The target is a CDC27 family protein from an unclassified Lebetimonas.

Target sequence: MTLAKNYYKNGDYENALKWAKNANLQNKNKPESWIIVAKSLYKLNQKQKAIKILKIYYDYTKNKDILNIIERMKNGETF

Starting nanobody, numbered sequentially along the chain: DVQLQASGGGSVQAGGSLRLSCVASQNISSLDSMGWYRQVPGSQRERVALIFEDLTYYAGSVEGRFTISRDNAKNSIYLQMNNLKPEDSAVYYCRALADGVYWGQGTQVTVSS

Folding the sequences together gives this model.
Amino acid sequence: MTLAKNYYKNGDYENALKWAKNANLQNKNKPESWIIVAKSLYKLNQKQKAIKILKIYYDYTKNKDILNIIERMKNGETF
Amino acid sequence: DVQLQASGGGSVQAGGSLRLSCVASQNISSLDSMGWYRQVPGSQRERVALIFEDLTYYAGSVEGRFTISRDNAKNSIYLQMNNLKPEDSAVYYCRALADGVYWGQGTQVTVSS
Repeated sequence: MTLAKNYYKNGDYENALKWAKNANLQNKNKPESWIIVAKSLYKLNQKQKAIKILKIYYDYTKNKDILNIIERMKNGETF
Repeated sequence: DVQLQASGGGSVQAGGSLRLSCVASQNISSLDSMGWYRQVPGSQRERVALIFEDLTYYAGSVEGRFTISRDNAKNSIYLQMNNLKPEDSAVYYCRALADGVYWGQGTQVTVSS
């Protein structure tokens, strides 16, 4: 997961996306993998897919932190 | 409407394995997500596993023991259940999310000590 986070912080959203998906495949149900996938897609101008992924994750987990991220994306906030 | 057909339940001793299958009436690549829930009598359905594209989620109680997978060619998802415990005994339901929520008929899993 650290690798995907570092790519995200450095603005390499394509690699952030790739390695977040890899971390999810190897992992371990950490919300970070779903969140980094969504945030990377958001930065890659795929806002609707980013929101869809987070809605699916929220519907299943009921993790309230996810709702905050969805609202911020709908409002066009910077991540 | 999405129709879901779950199968593969049965009785097994603790430590054993079972594989559940769920076949969808539509191309599963067109659905938002699919997953497995389970329910014991008197309780709400509890989340077990979720798959969307190449992303997965598992409930903490089954992580490391259960694996969800999909086969788009067969319009199916699967739940491989290893190292089963008596507390895994439940009716297992397949669930799809699309333009609404769709449920399959349950399949009973019974794990004896």

Nothing here was measured in the lab: every structure and every outcome is a model's prediction.

## Design 1: positions 54 and 55

Changing aspartate 54 to alanine and leucine 55 to valine in the nanobody's CDR2 gave a large predicted loss. Asp54 had rested against target Lys21, and Leu55 against target Asn24, Trp34 and Val37. The shorter side chains may have fallen short of that surface, but the model found no reliable pose to show it.

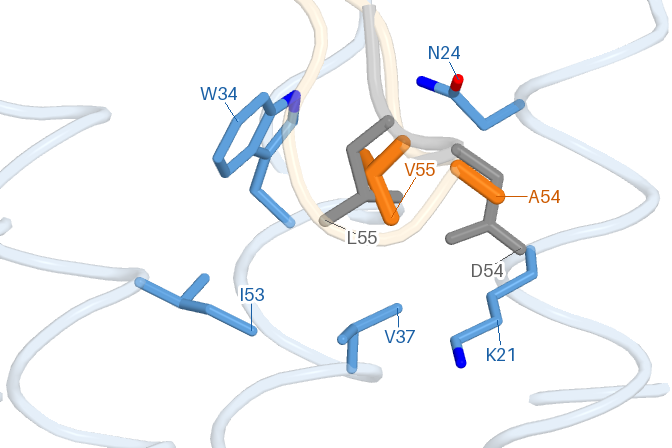
Leucine 55 to valine and aspartate 54 to alanine, with old side chains gray, new ones orange and target residues, including Lys21, Trp34 and Val37, blue. The close-ups each come from a single predicted structure, whose polar contacts are dashed; the text follows the consensus of the predictions, so the two can differ.

## Design 2: positions 50, 52 and 54

With leucine 50 to serine, phenylalanine 52 to tyrosine and aspartate 54 to glutamate, the design outperformed the starting sequence in silico. Glu54 formed a salt bridge to target Lys21, plausibly thanks to its extra methylene. Tyr52 kept target Ile53 and Ile56 but left Lys52, while Ser50 retained only target Tyr60, giving up Trp34 and Ile56. The new charge pair may have outweighed the lost packing. All three substitutions entered the parent sequence.

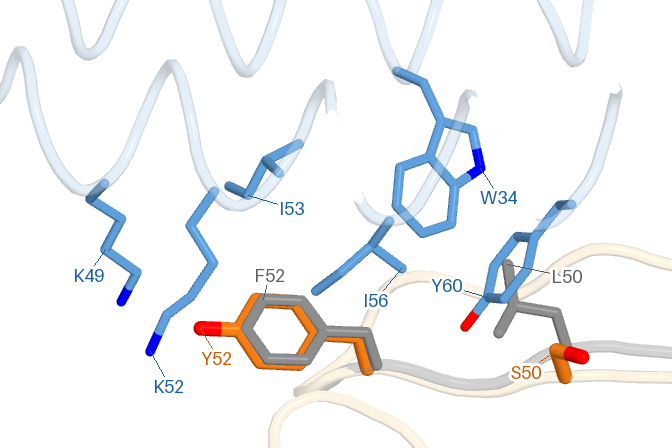
Phenylalanine 52 to tyrosine and leucine 50 to serine, near target Trp34, Ile53, Ile56 and Tyr60.

## Design 3: positions 51 and 57

Isoleucine 51 to valine with tyrosine 57 to valine made binding much less likely, by the model. Ile51 had only grazed the target, and Val51 made no lasting contact. Binder Tyr57 had lain against target Tyr57, Tyr60 and Thr61, and valine exchanged Thr61 for Trp34. Binder Asp32 and Ser33 also lost packing, but these shifts do not readily explain so large a drop.

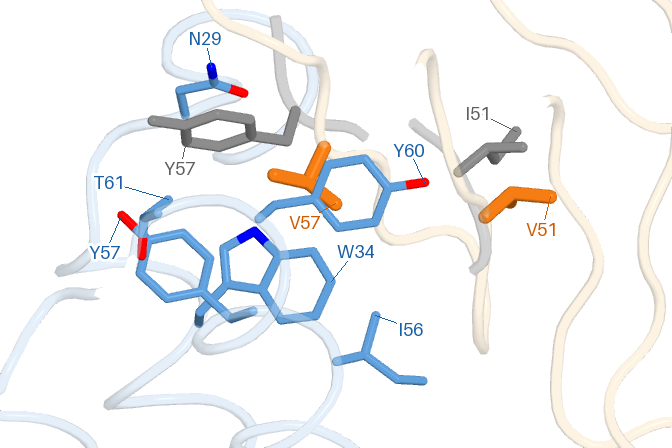
Tyrosine 57 to valine and isoleucine 51 to valine, near target Trp34, Tyr57 and Tyr60.

## Design 4: positions 50 and 55

Serine 50 to leucine and leucine 55 to glycine were expected to give a far weaker binder. In the parent sequence, Leu55 sat among target Lys21, Asn24, Trp34, Val37 and Ile53. The variant could not be placed with confidence, probably because glycine left this largely hydrophobic patch uncovered.

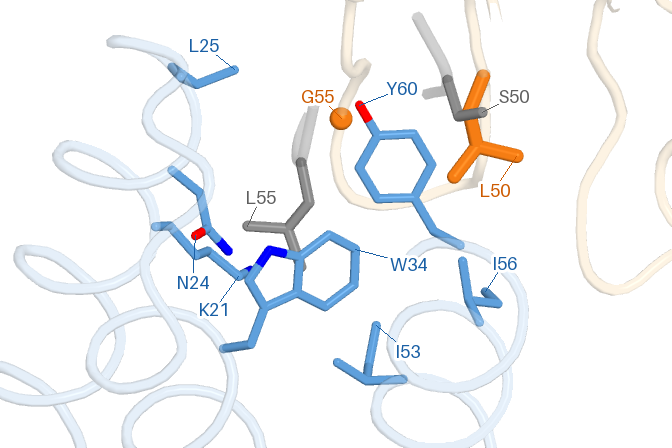
Leucine 55 to glycine and serine 50 to leucine, near target Trp34, Ile53 and Tyr60.

## Design 5: positions 53 and 54

A large predicted loss followed glutamate 53 to alanine and glutamate 54 to tyrosine. The glutamates had paired with target Lys49 and Lys21, respectively. Neither replacement can form a salt bridge, which may be why no convincing complex emerged.

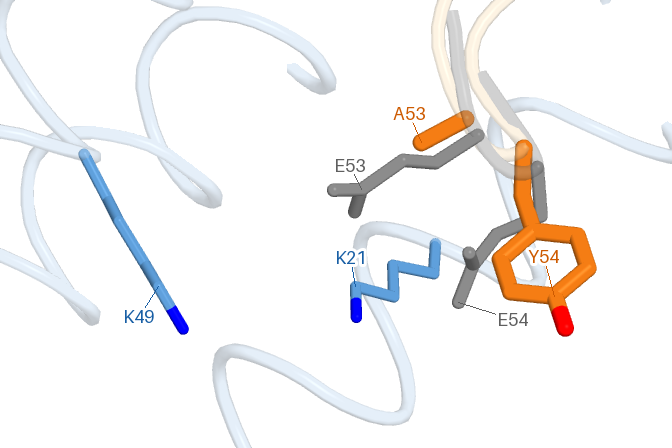
Glutamate 54 to tyrosine and glutamate 53 to alanine, with target Lys21 and Lys49.

## Design 6: positions 51 and 55

The design carrying isoleucine 51 to tryptophan and leucine 55 to valine underperformed badly in silico, and its pose was uncertain. Valine branches close to the backbone and may not reach target Trp34 and Val37 as leucine did. A bulky tryptophan, at a position that only brushed target Tyr60, could also have disturbed the nanobody itself.

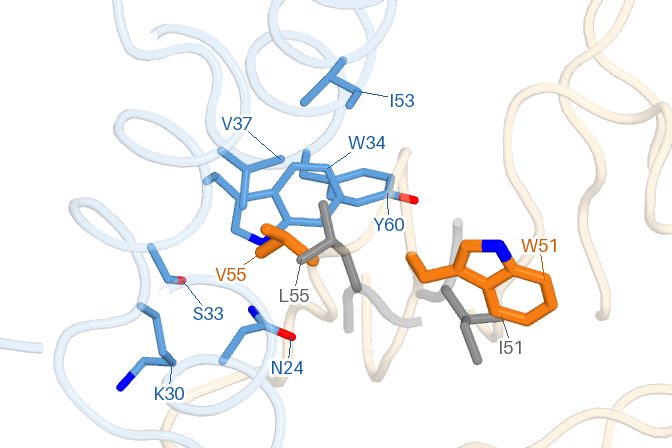
Leucine 55 to valine and isoleucine 51 to tryptophan, laid onto the parent's pose near target Trp34, Val37 and Tyr60.

## Design 7: positions 50, 54 and 58

Serine 50 to tryptophan, glutamate 54 to aspartate and tyrosine 58 to serine left the nanobody far less likely to bind, by the model. The original residues had touched target Tyr60, Lys21 and Asn27, respectively. With no dependable pose, crowding at Tyr60, a broken salt bridge and lost loop packing all remained possible causes.

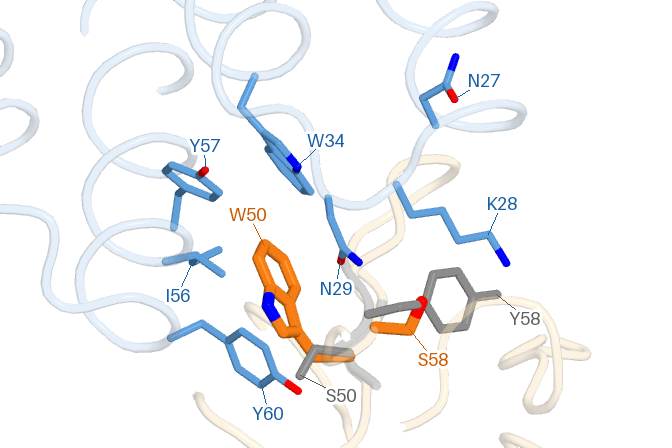
Serine 50 to tryptophan and tyrosine 58 to serine, near target Asn27, Trp34 and Tyr60.

## Design 8: positions 52 and 57

Tyrosine 52 to aspartate with tyrosine 57 to leucine produced a large predicted loss and no trustworthy pose. Both rings had packed against helical parts of the target. Aspartate would also put a charge beside target Ile53 and Ile56, where burial is presumably costly.

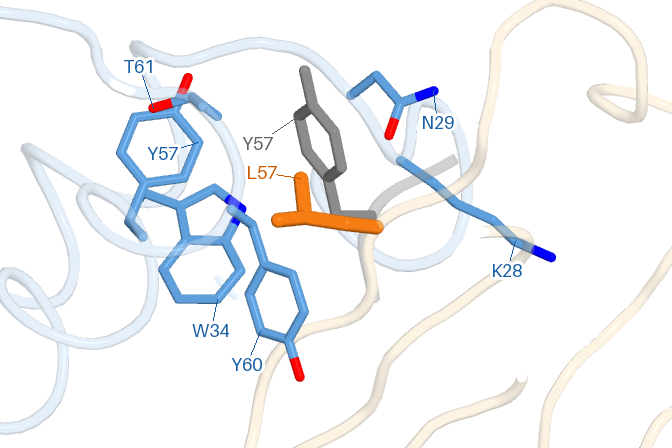
Tyrosine 57 to leucine, near target Tyr57, Tyr60 and Thr61.

## Design 9: positions 32 and 57

A weaker binder was expected from aspartate 32 to lysine in CDR1 and tyrosine 57 to tryptophan. The charge reversal removed the salt bridge to target Lys52 and left only glancing contact there and at Ile56. Trp57, despite its size, kept target Tyr60 but lost Tyr57 and Thr61. Either change could have contributed.

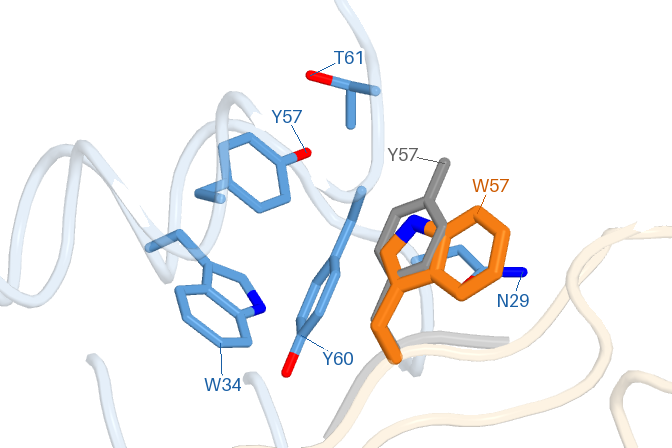
Tyrosine 57 to tryptophan, near target Tyr57, Tyr60 and Thr61.

## Design 10: positions 32 and 33

Aspartate 32 to glutamine with serine 33 to alanine underperformed the parent sequence in silico. Neutral Gln32 lost the salt bridge and hardly reached target Lys52 or Ile56, while Ala33 contacted target Ile56 in place of Tyr60. Together with design 9, this suggested that the negative charge at position 32 was useful.

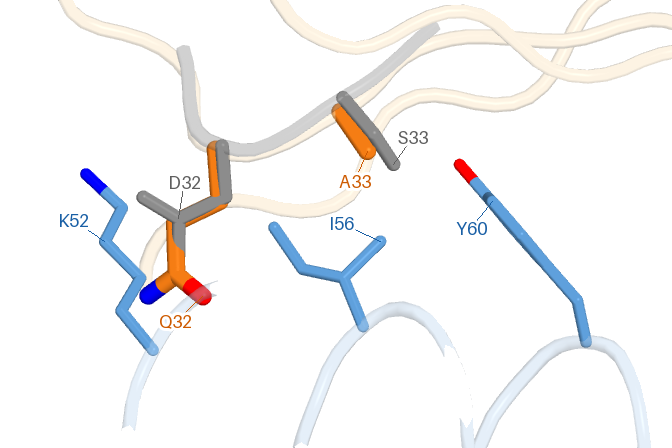
Aspartate 32 to glutamine and serine 33 to alanine, with target Lys52, Ile56 and Tyr60.

## Design 11: positions 52, 53 and 57

Tyrosine 52 to phenylalanine, glutamate 53 to aspartate and tyrosine 57 to histidine brought a predicted loss. Asp53 still paired with target Lys49, and both new rings kept their predecessors' partners, with Phe52 adding target Lys52 and His57 adding Asn29. Binder Asp32 and Ser33 lost some packing, but the contacts offered no clear explanation.

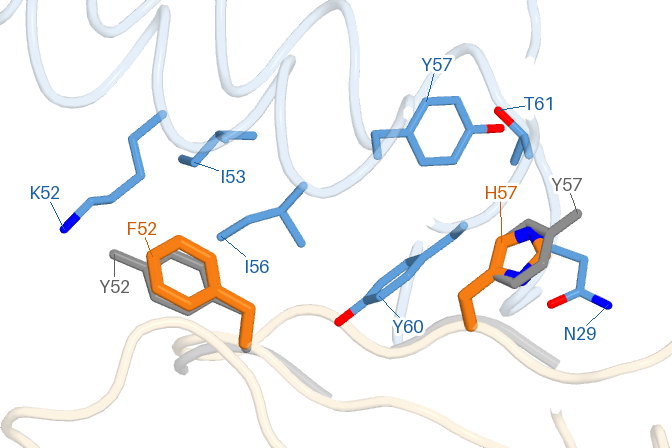
Tyrosine 57 to histidine and tyrosine 52 to phenylalanine, near target Asn29, Lys52, Ile56 and Tyr60.

## Design 12: positions 52 and 57

By the model, the design with tyrosine 52 to leucine and tyrosine 57 to asparagine was much less likely to bind. It found no settled pose. The smaller side chains may have been poor substitutes for the rings that covered target Ile53 and Ile56 and the patch around Tyr60.

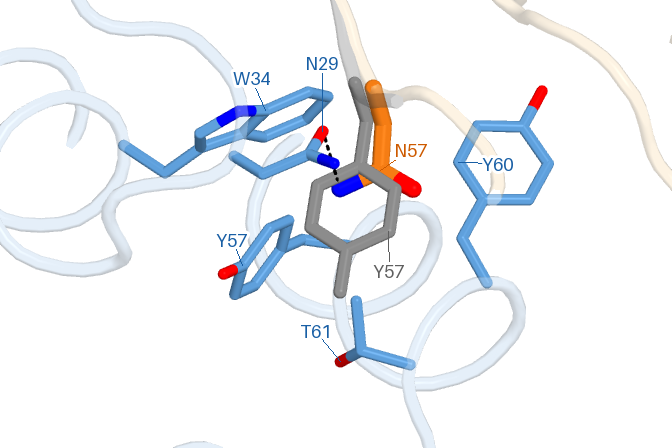
Tyrosine 57 to asparagine, near target Tyr57, Tyr60 and Thr61.

## Design 13: positions 56, 57 and 95

Threonine 56 to isoleucine, tyrosine 57 to tryptophan and, in CDR3, arginine 95 to lysine were expected to weaken binding. Ile56, lacking a hydroxyl, kept only the backbone hydrogen bond to target Asn24 and also lost the one to Trp34. Trp57 traded target Thr61 for Asn29. Lys95 did not maintain arginine's salt bridge to target Asp59, although framework Arg47 took up that partner.

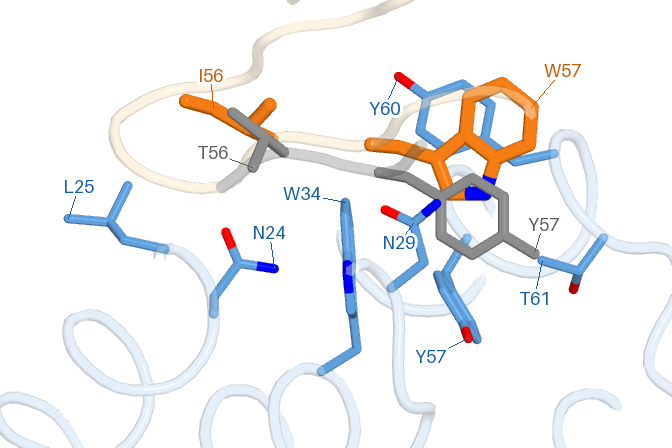
Tyrosine 57 to tryptophan and threonine 56 to isoleucine, near target Asn24, Trp34 and Tyr60.

## Design 14: positions 51 and 55

Isoleucine 51 to valine with leucine 55 to aspartate underperformed severely in silico, leaving no credible pose. Aspartate would bring a carboxylate into the hydrophobic patch of target Trp34, Val37 and Ile53. That seemed the likelier cause, although Val51 had also appeared in design 3 and could not be cleared.

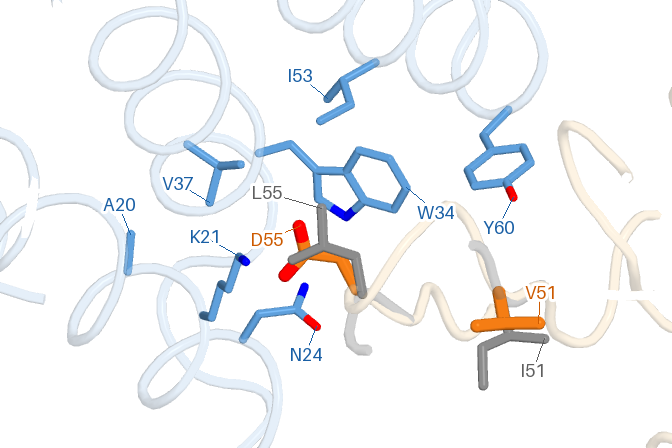
Leucine 55 to aspartate and isoleucine 51 to valine, laid onto the parent's pose near target Trp34, Val37 and Ile53.

## Design 15: positions 50 and 57

Serine 50 to leucine with tyrosine 57 to glycine gave a predicted gain. Leu50 recovered target Trp34 while holding Tyr60, whereas Gly57 only skimmed the surface. The binder's ring at 57 was therefore dispensable in this setting, perhaps because leucine supplied packing nearby while glycine let the backbone adjust. This design became the parent sequence.

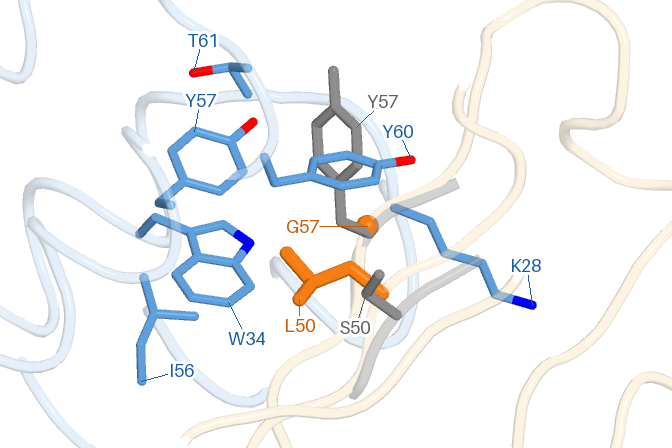
Tyrosine 57 to glycine and serine 50 to leucine, near target Trp34, Tyr57 and Tyr60.

## Design 16: positions 33 and 58

With serine 33 to glycine and tyrosine 58 to leucine, the nanobody was expected to be a stronger binder. Gly33 gave up target Ile56, and Leu58 left target Lys28 for faint contact with Asn29 and Tyr60. Binder Leu50 newly reached target Tyr57, hinting at better seating, but the contacts explained little else. Both substitutions were carried forward.

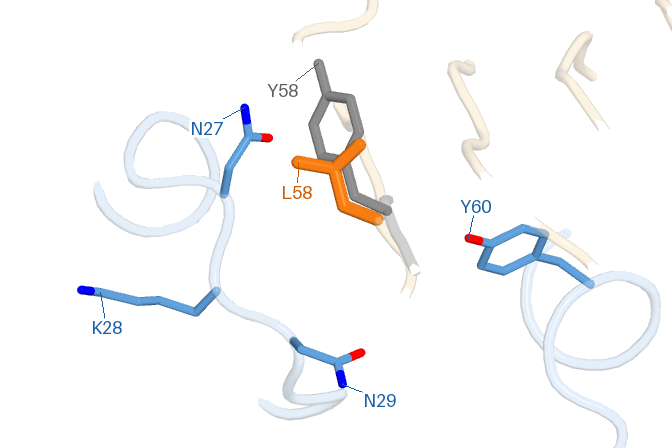
Tyrosine 58 to leucine, with target Asn27, Lys28, Asn29 and Tyr60.

## Design 17: positions 52 and 58

Tyrosine 52 to glutamine and leucine 58 to phenylalanine led to a large predicted loss. Phe58 packed against target Lys28 and made a backbone hydrogen bond to Asn29, and Gln52 still touched target Ile53 and Ile56. However, a polar amide probably suited those isoleucines less than a ring did, and binder Asp32 lost its salt bridge to target Lys52.

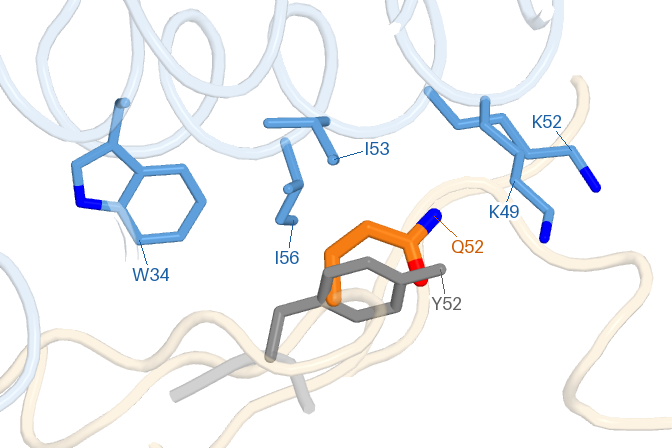
Tyrosine 52 to glutamine, near target Lys52, Ile53 and Ile56.

## Design 18: positions 52 and 57

Tyrosine 52 to phenylalanine with glycine 57 to tyrosine underperformed the parent sequence in silico. Phe52 kept both target isoleucines, and the restored tyrosine met target Asn29, Tyr57 and Thr61. Meanwhile binder Leu50 lost target Tyr57, Leu97 lost target Asp59, and Val48 lost its backbone hydrogen bond to target Tyr60. The added ring may have shifted the interface, though the missing hydroxyl at 52 could also have mattered.

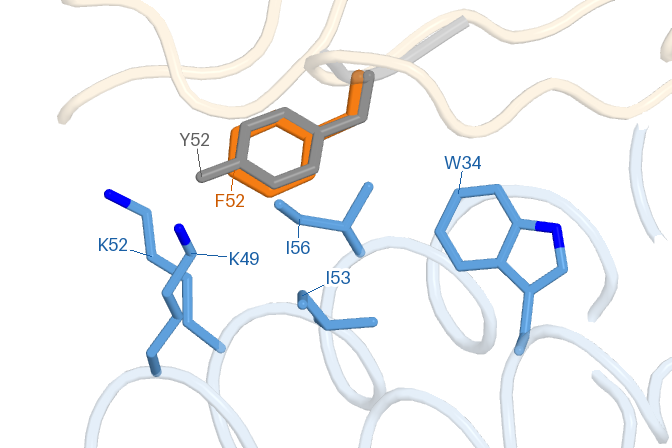
Tyrosine 52 to phenylalanine, near target Trp34, Ile53 and Ile56.

## The final design

Design 16 was the best overall and, by the model, far more likely to bind than the starting nanobody. It carried serine 33 to glycine, phenylalanine 52 to tyrosine, aspartate 54 to glutamate, tyrosine 57 to glycine and tyrosine 58 to leucine.

Final sequence: DVQLQASGGGSVQAGGSLRLSCVASQNISSLDGMGWYRQVPGSQRERVALIYEELTGLAGSVEGRFTISRDNAKNSIYLQMNNLKPEDSAVYYCRALADGVYWGQGTQVTVSS

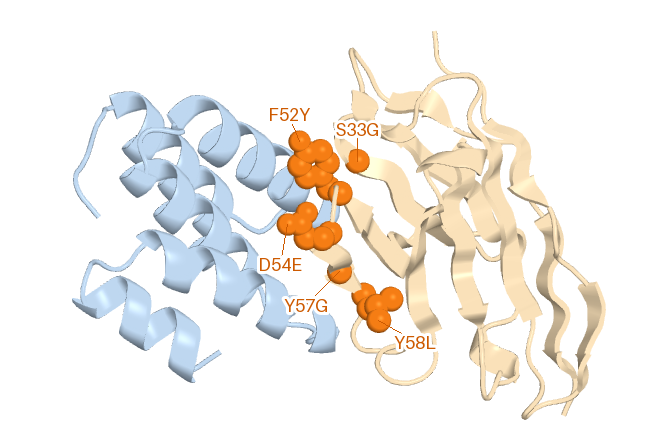
The final complex, with the target pale blue, the binder pale orange and side chains that differ from the start as orange spheres.

Substitutions always came in groups, so individual preferences remain inferences. The predictions favored a hydrophobic center in CDR2: Leu55 against target Trp34, Val37 and Ile53, Tyr52 over target Ile53 and Ile56, and Leu50 against target Trp34, Ile56, Tyr57 and Tyr60. Around it they favored complementary charges, with binder Asp32, Glu53 and Glu54 meeting target Lys52, Lys49 and Lys21, respectively, and Arg95 meeting target Asp59. Binder Thr56 supplied hydrogen bonds to target Asn24 and Trp34, while framework Arg47 and Val48 held target Tyr60.

With Leu50 present, the predictions also favored less bulk at binder positions 33, 57 and 58. They went against designs that shortened Leu55 or put a charge there, replaced Tyr52, or removed the salt bridges surrounding the hydrophobic center.